The surface that the binder covered on 50S ribosomal protein L17 ran across several helices and onto the neighboring strands and loops. It was rich in lysine and arginine, with nonpolar side chains lying between the charges. The binder was a miniprotein of 90 residues in three helices.

Target sequence: MRHRVKKNLHFKGKDQAHRKSVVRSLVGSFFENGSLVTTNKRAFAIVGIIDRLIEVAKGPTTEYNKIRYITPEVFTEAASRAVMVIAPNYMDRHGGYTRITPLKYRMGDGALLVKLELV

Starting binder sequence: GEEEEARLRALMQAKFDEISNRLRYYGRNAPIDDEVRLKIVAVFLDDDEEEEELLGEAGVQAFIADMQRRMAKVDEIVAEAARRAARRAQ

The predicted pose of the binder on its target:
């Protein structure tokens, strides 16, 4: 058993940049592969932005403007184009484009692994 | 046994569905800018000082309690964002 006391010395800008980079990497990987196996906390952190990016790709603006909005959120143009390919499949759905399913606890650290996938 | 494991998995799946639906709803409907979104991300990705590893049913119940605490933080972040948006509209 292990106990820790948190020290709350926090550089907001630096922590924000790291969190943003982690999110962009995970979201990009999700869209390129259509699914992602990761920890439950990471999946919950990104599920909202995934829905929002699909909403943007479904919207009325031009493909050029959609790609300009989406690309910064996913690191690569390849990932943003994957969003553009995916979105037309969901024109009849209003939100809820993914599901998260528990898989197993990872040995050692006990992290709960989940599968995040398109519906 | 297998019945107990199935029950625990069902409890976790129900909690997953609740959390996911709420986060998706916020992403579509709340006044969420980059700052608010990053605060929500931090609720799940920030370092946590308290780690107790429990197995079996105790582990599942601890997971559920932990997720309830985190979602209460998310709910408050969204509520604060809504209050700020309302004040700016005055």
């Amino acid at each position: 058993m292990r106990h820790r006391v948190k020290k709350n010395l926090h550089f907001k800008g630096k922590d924000q940049a790291h969190r943003k980079s982690v999110v962009r990497s995970l979201v990009g990987s999700f869209f390129e592969n259509g699914s992602l196996v990761t920890t439950n906390k990471r999946a919950f952190a990104i599920v909202g932005i995934i829905d929002r990016l699909i909403e943007v790709a479904k919207g009325p603006t031009t493909e050029y403007n959609k790609i300009r909005y989406i690309t910064p959120e996913v690191f690569t143009e390849a990932a943003s184009r994957a969003v553009m390919v995916i979105a037309p499949n969901y024109m009849d759905r209003h939100g809820g484009y993914t599901r998260i399913t528990p898989l197993k606890y990872r040995m050692g650290d006990g992290a709960l692994l989940v599968k995040l996938e398109l519906v | 046994g297998e019945e107990e494991e199935a029950r625990l998995r069902a409890l976790m799946q129900a909690k997953f569905d609740e959390i996911s639906n709420r986060l998706r709803y916020y992403g579509r409907n709340a006044p969420i800018d980059d700052e608010v979104r990053l605060k929500i991300v931090a609720v799940f990705l920030d370092d946590d000082e308290e780690e107790e590893e429990l197995l079996g049913e105790a582990g599942v119940q601890a997971f559920i309690a932990d997720m309830q605490r985190r979602m209460a933080k998310v709910d408050e972040i969204v509520a604060e964002a809504a209050r700020r948006a309302a004040r700016r509209a005055q």

All structures and binding effects described here were computed with a model, and none was measured. Each step applied one or more mutations to the incumbent, the best design up to that point.

The first step combined G27N, R28E and F44P. In the binder's first helix, Gly27 grazed target Arg52, and Arg28 formed a salt bridge with target Asp51. In its second helix, Phe44 lay against the target's Lys41, Phe44 and Ala45. Predicted affinity fell sharply, and the variant could not be placed reliably on the target. Proline probably disturbed the helix while removing an aromatic contact, and the glutamate may have repelled Asp51, but the effects could not be separated.

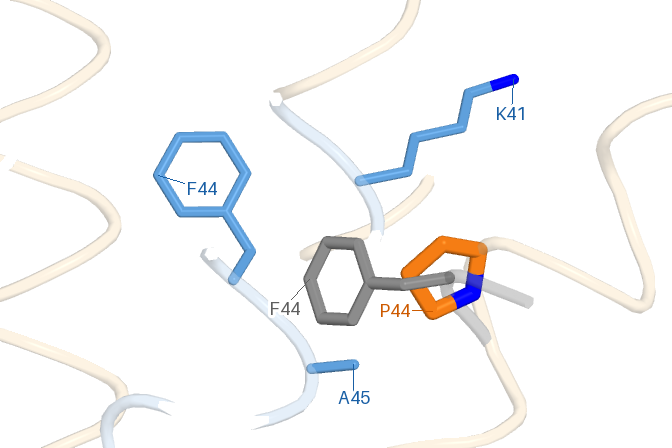
F44P overlaid on the earlier pose, with the old side chain gray, the new one orange, and target Lys41, Phe44 and Ala45 blue. Dashes in these pictures mark polar contacts in a single prediction; the text counts only contacts that most of the models share.

L38I, F44D and D46E all altered the second helix. Binder Leu38 had touched target Gln16 and Lys20, Phe44 had covered the patch around target Ala45, and Asp46 had paired with target Arg19. The calculation strongly disfavored the set and gave no dependable binding arrangement. A charge on a largely nonpolar patch was the likeliest cause, though the two milder mutations may have contributed.

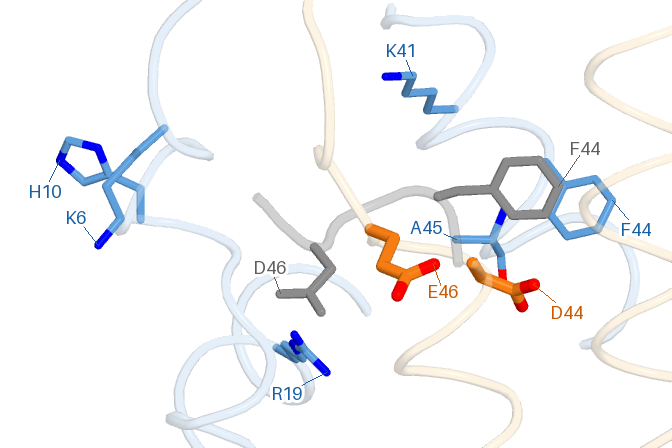
F44D and D46E with target Arg19, Lys41, Phe44 and Ala45.

D66Y replaced an aspartate in the third helix that only brushed target Lys41. Predicted affinity rose, and the variant became the incumbent. The tyrosine made equally little contact, but elsewhere binder Gln13 and Asp17 engaged target Arg99, the latter through a salt bridge. Binder Asp47 also settled against Lys41, while binder Arg70 no longer sat near that like charge. Any benefit therefore seemed indirect.

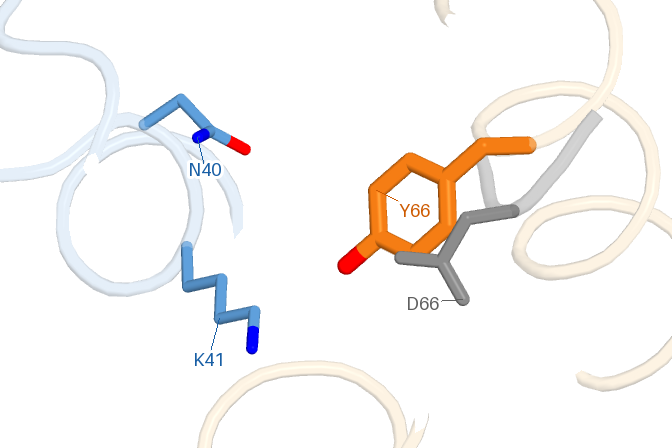
D66Y beside target Asn40 and Lys41.

Next came L45Q, D48N and Y66Q. Binder Leu45 had rested on target Arg42 and Ala45, loop residue Asp48 had no steady partner, and Tyr66 skimmed target Lys41. This combination was heavily disfavored by the calculation. Gln45 and Asn48 made only glancing contacts, Gln66 made no lasting one, and the salt bridge from binder Asp46 to target Arg19 disappeared. Losing the nonpolar leucine plausibly loosened the second helix's grip, although it was not tested alone.

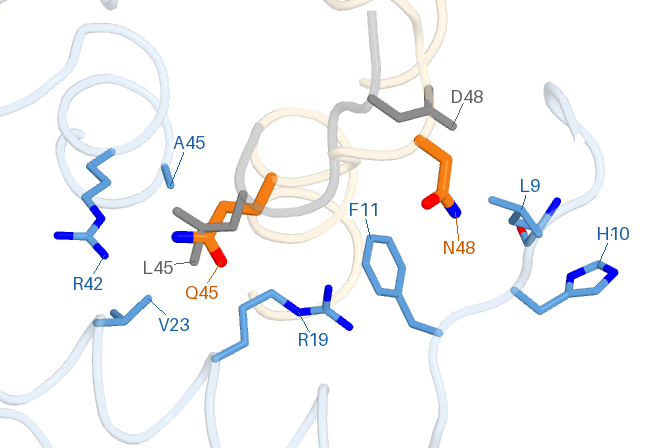
L45Q and D48N with target Phe11, Arg19, Arg42 and Ala45.

R9L, R28F and E51Y exchanged three charged binder residues for more hydrophobic ones. Arg9 had hydrogen-bonded to the backbone of target Pro102 and Leu103, and Arg28 had paired with target Asp51. Glu51, in the loop, had hydrogen-bonded to target Asn40 and leaned on Lys41. A steep fall in predicted affinity followed, with no trustworthy pose. Giving up several polar anchors at once was probably too costly.

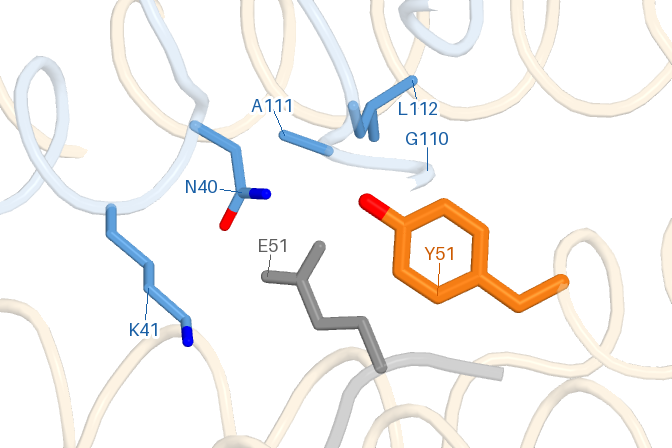
E51Y overlaid on the earlier pose, near target Asn40, Lys41 and Leu112.

E53W changed a loop glutamate that lay against target Tyr105. The calculation was indifferent, and the incumbent stayed. The tryptophan met target Arg2 instead, while binder Glu51 lost its hydrogen bond to target Asn40, so gains and losses may have canceled.

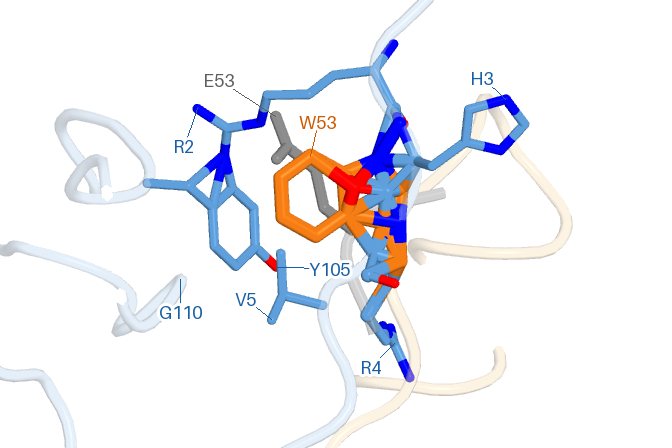
E53W with target Arg2 and Tyr105.

In the second helix, V41M replaced a valine seated on target Val23. Predicted affinity dropped a long way, and the model could not settle on a bound position. Methionine is also nonpolar, so its longer reach or greater flexibility may have been a poor match for this spot.

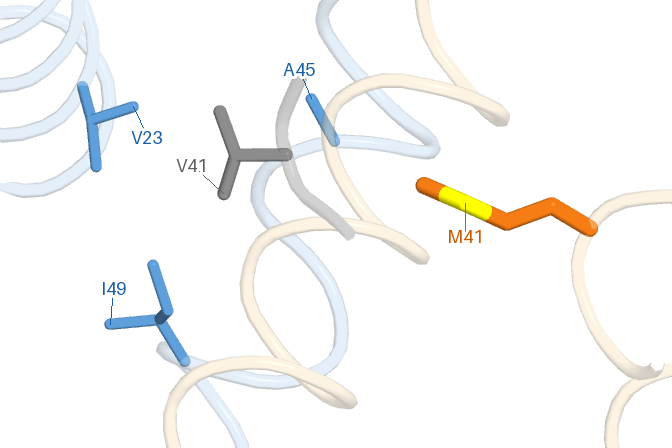
V41M overlaid on the earlier pose, among target Val23, Ala45 and Ile49.

E35N, in the same helix, altered a glutamate with no consistent target contact. It left predicted affinity about level and was not kept. The asparagine just reached target Gln16, presumably too lightly to matter.

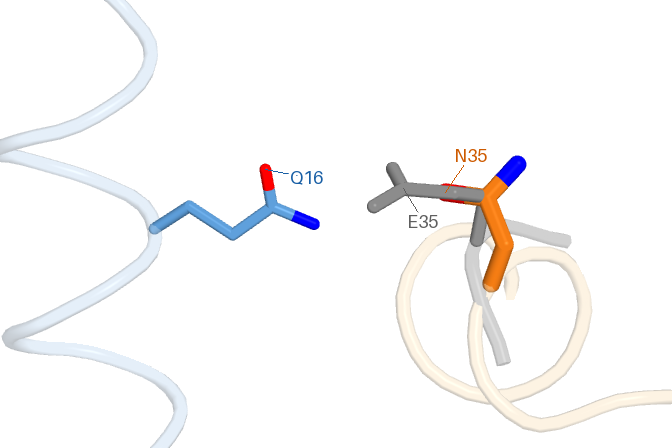
E35N near target Gln16.

The following step joined F44S, D47V and E51D. All three binder residues had touched target Lys41: Phe44 while also covering target Phe44 and Ala45, Asp47 through a salt bridge, and Glu51 alongside its hydrogen bond to target Asn40. The variant was strongly disfavored by the calculation, and its placement was uncertain. Removing the ring, removing one acid and shortening another likely dismantled the cradle around that lysine, with the share of each unknown.

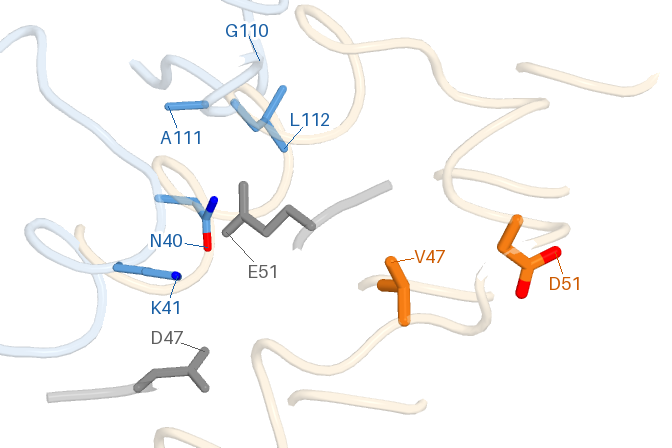
E51D and D47V overlaid on the earlier pose, by target Asn40 and Lys41.

F16D replaced a first-helix phenylalanine nestled among target Phe44, Ile100, Thr101, Pro102, Leu112 and Val114. Predicted affinity plunged, and no credible complex emerged. A short, charged side chain would have to shed water in this mostly nonpolar hollow, probably with little in return.

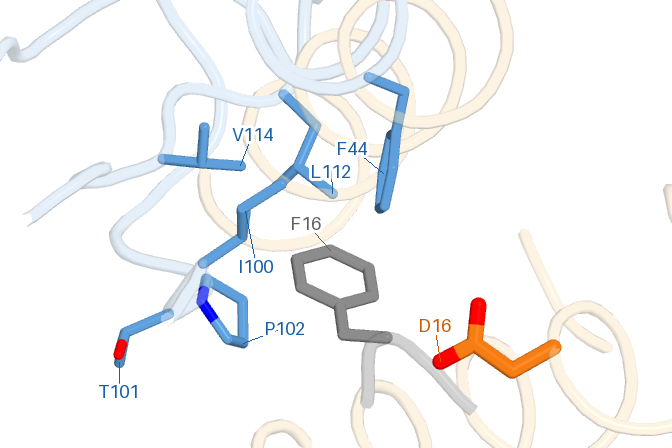
F16D overlaid on the earlier pose, with target Phe44, Ile100, Pro102, Leu112 and Val114.

R24A trimmed a first-helix arginine that touched target Val47 and Gly96, formed a salt bridge with Asp51 and hydrogen-bonded to Thr98. The calculation strongly favored it, and it joined D66Y in the incumbent. The alanine simply rested against Asp51, and binder Arg28 gained a contact with target Gly95. These contacts did not explain so large a gain. Perhaps the arginine had crowded the interface, or burying its charge had cost more than its bonds repaid.

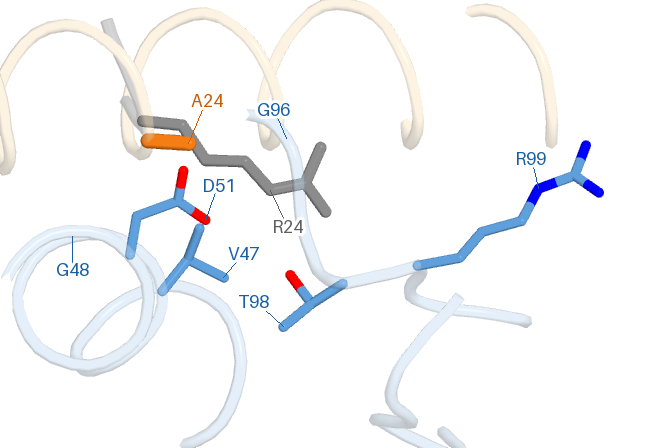
R24A with target Val47, Asp51, Gly96 and Thr98.

R37E reversed the charge of a second-helix arginine lying close to target Arg52. Predicted affinity hardly moved, so the incumbent was retained. The glutamate formed a salt bridge with Arg52 and touched target Ile49, but it also sat near target Glu73. One repulsion had apparently been traded for another.

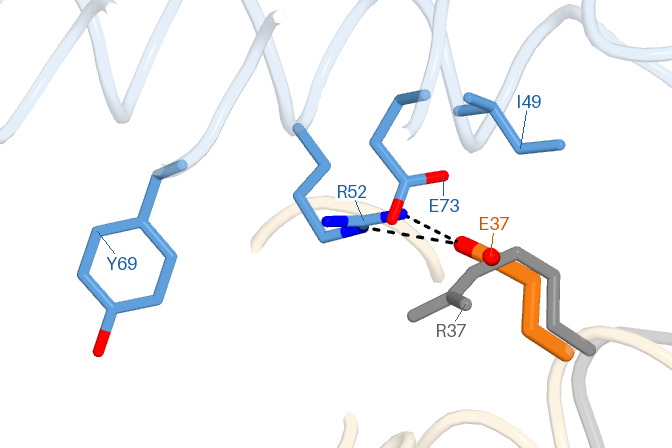
R37E among target Ile49, Arg52 and Glu73.

Y66T revisited the third-helix tyrosine, then in faint contact with target Asn40 and Lys41. The calculation showed no preference, and tyrosine stayed. Threonine had no steady partner, while binder Arg70 returned to the like-charged Lys41 and hydrogen-bonded to Asn40. In this background, the aromatic ring seemed dispensable.

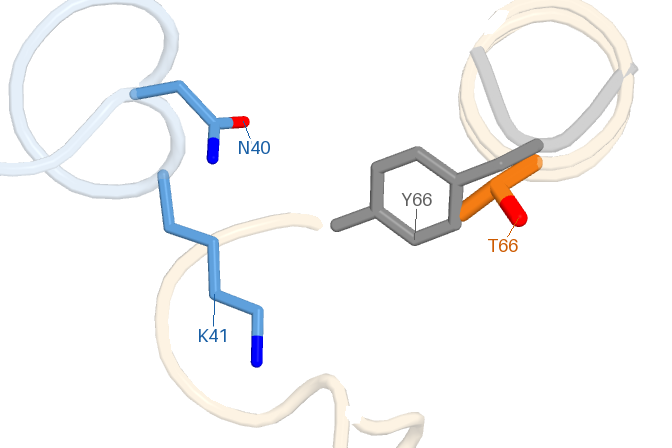
Y66T beside target Asn40 and Lys41.

Farther along the third helix, K73Q changed a lysine that made no sustained contact with the target. Predicted affinity fell steeply, and the binder had no well-defined position. The contacts offered no explanation, and an effect on the binder's own fold was only a possibility.

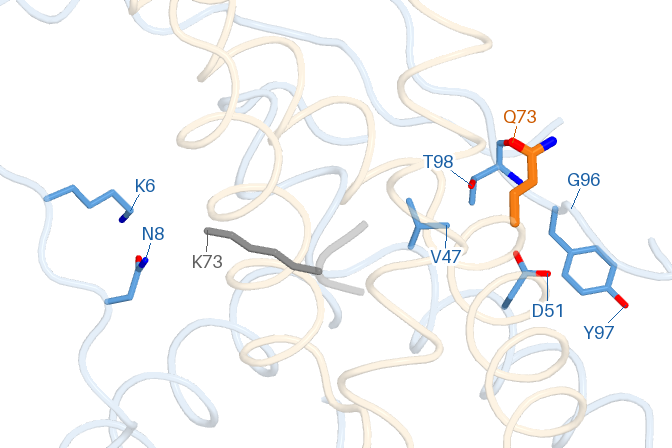
K73Q overlaid on the earlier pose, with target residues including Val47, Asp51 and Tyr97.

Another step brought together M12V, R37E and E52P. Binder Met12 had pressed on target Pro102, Arg37 stood near target Arg52, and loop residue Glu52 grazed target Tyr105. The trio was favored by the calculation and carried forward. Val12 and Pro52 made only light contacts, and Glu37 again paired with Arg52 near target Glu73. The loop shifted its hold: binder Leu54 met Tyr105 and formed a backbone hydrogen bond to it, while binder Asp47 and Glu49 lost their backbone bonds to target Lys41. Proline may have steadied this arrangement. Since R37E alone had been neutral, the gain presumably needed at least one of its companions.

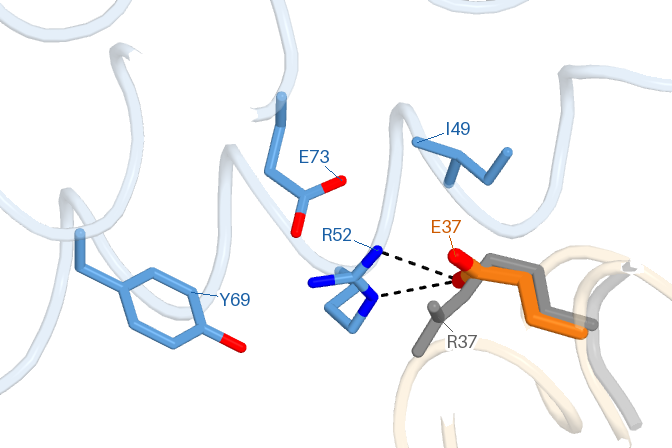
R37E with target Ile49, Arg52, Tyr69 and Glu73.

F16Q returned to the binder phenylalanine enclosed by target Phe44, Ile100, Thr101, Pro102 and Val114. Predicted affinity held roughly steady, and the incumbent stood. Glutamine kept contact with target Phe44 and Pro102 and added a hydrogen bond to Asn40. Being neutral and longer than aspartate, it could probably compensate for the missing ring, though the two were tried in different backgrounds.

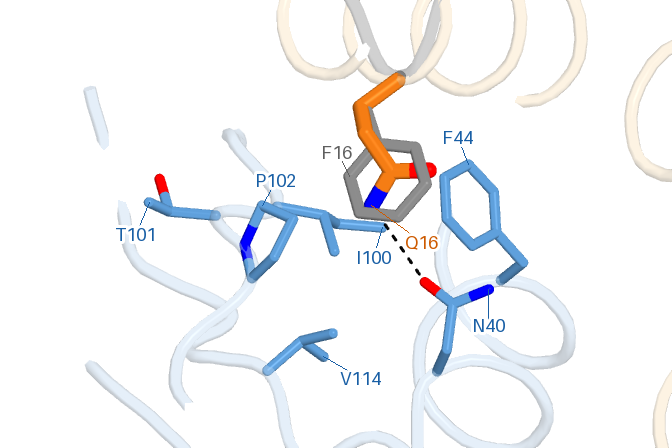
F16Q with target Asn40, Phe44 and Pro102.

V41L enlarged the binder valine that then touched target Arg19 and Val23. It was neither favored nor disfavored by the calculation and was set aside. Leucine kept Val23 and reached target Ala45, while binder Glu37 gained a salt bridge with target Lys20. The site apparently accepted a somewhat larger branched side chain, which suggested that methionine's difficulty lay in its shape or in the earlier background.

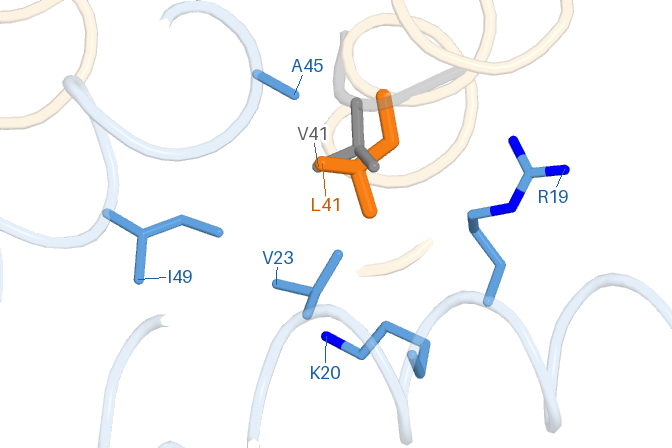
V41L among target Arg19, Lys20, Val23 and Ala45.

D46W replaced the second-helix aspartate that formed a salt bridge with target Arg19. Predicted affinity was essentially unchanged, and aspartate remained. Tryptophan lay against target Arg19 and Val22, while binder Leu45 lost touch with target Ala45. An aromatic face can interact well with arginine, which may have offset the lost ion pair.

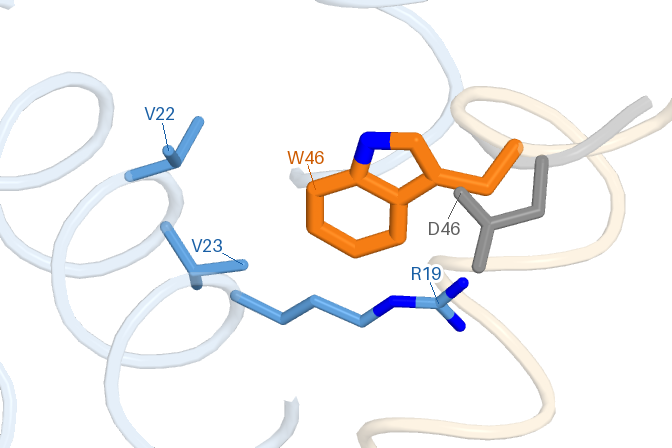
D46W with target Arg19, Val22 and Val23.

The best design overall carried M12V, R24A, R37E, E52P and D66Y. Its predicted affinity was far above that of the start, and its interface was modelled with confidence.

Final binder sequence: GEEEEARLRALVQAKFDEISNRLAYYGRNAPIDDEVELKIVAVFLDDDEEEPELLGEAGVQAFIAYMQRRMAKVDEIVAEAARRAARRAQ

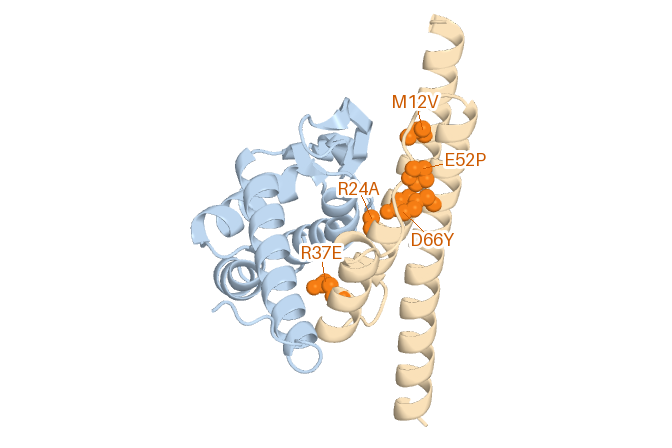
The final complex, with the target pale blue, the binder pale orange and the side chains that differ from the start as orange spheres.

Taken together, the predictions favored a binder with a largely nonpolar center. Binder Phe16, Ile19, Leu23, Phe44 and Met67 surrounded the target's Phe44, while binder Val41 and Leu45 covered target Val23 and Ala45. Position 16 accepted phenylalanine or glutamine, and position 41 accepted valine or leucine. At position 24, a small alanine was much preferred to arginine. Binder Phe44 and Leu45 looked worth preserving, although they were only changed alongside other residues.

Around that center, the favored design matched the target's charges, pairing binder Asp17, Arg28, Glu37, Asp46 and Asp47 with target Arg99, Asp51, Arg52, Arg19 and Lys41, respectively. Of these, position 37 also tolerated arginine and position 46 tryptophan. The binder's loop held target Asn40 through Glu51 and target Tyr105 through Leu54. The predictions argued against aspartate at 16, methionine at 41, the removal of several polar anchors together and, for reasons the interface did not reveal, glutamine at 73.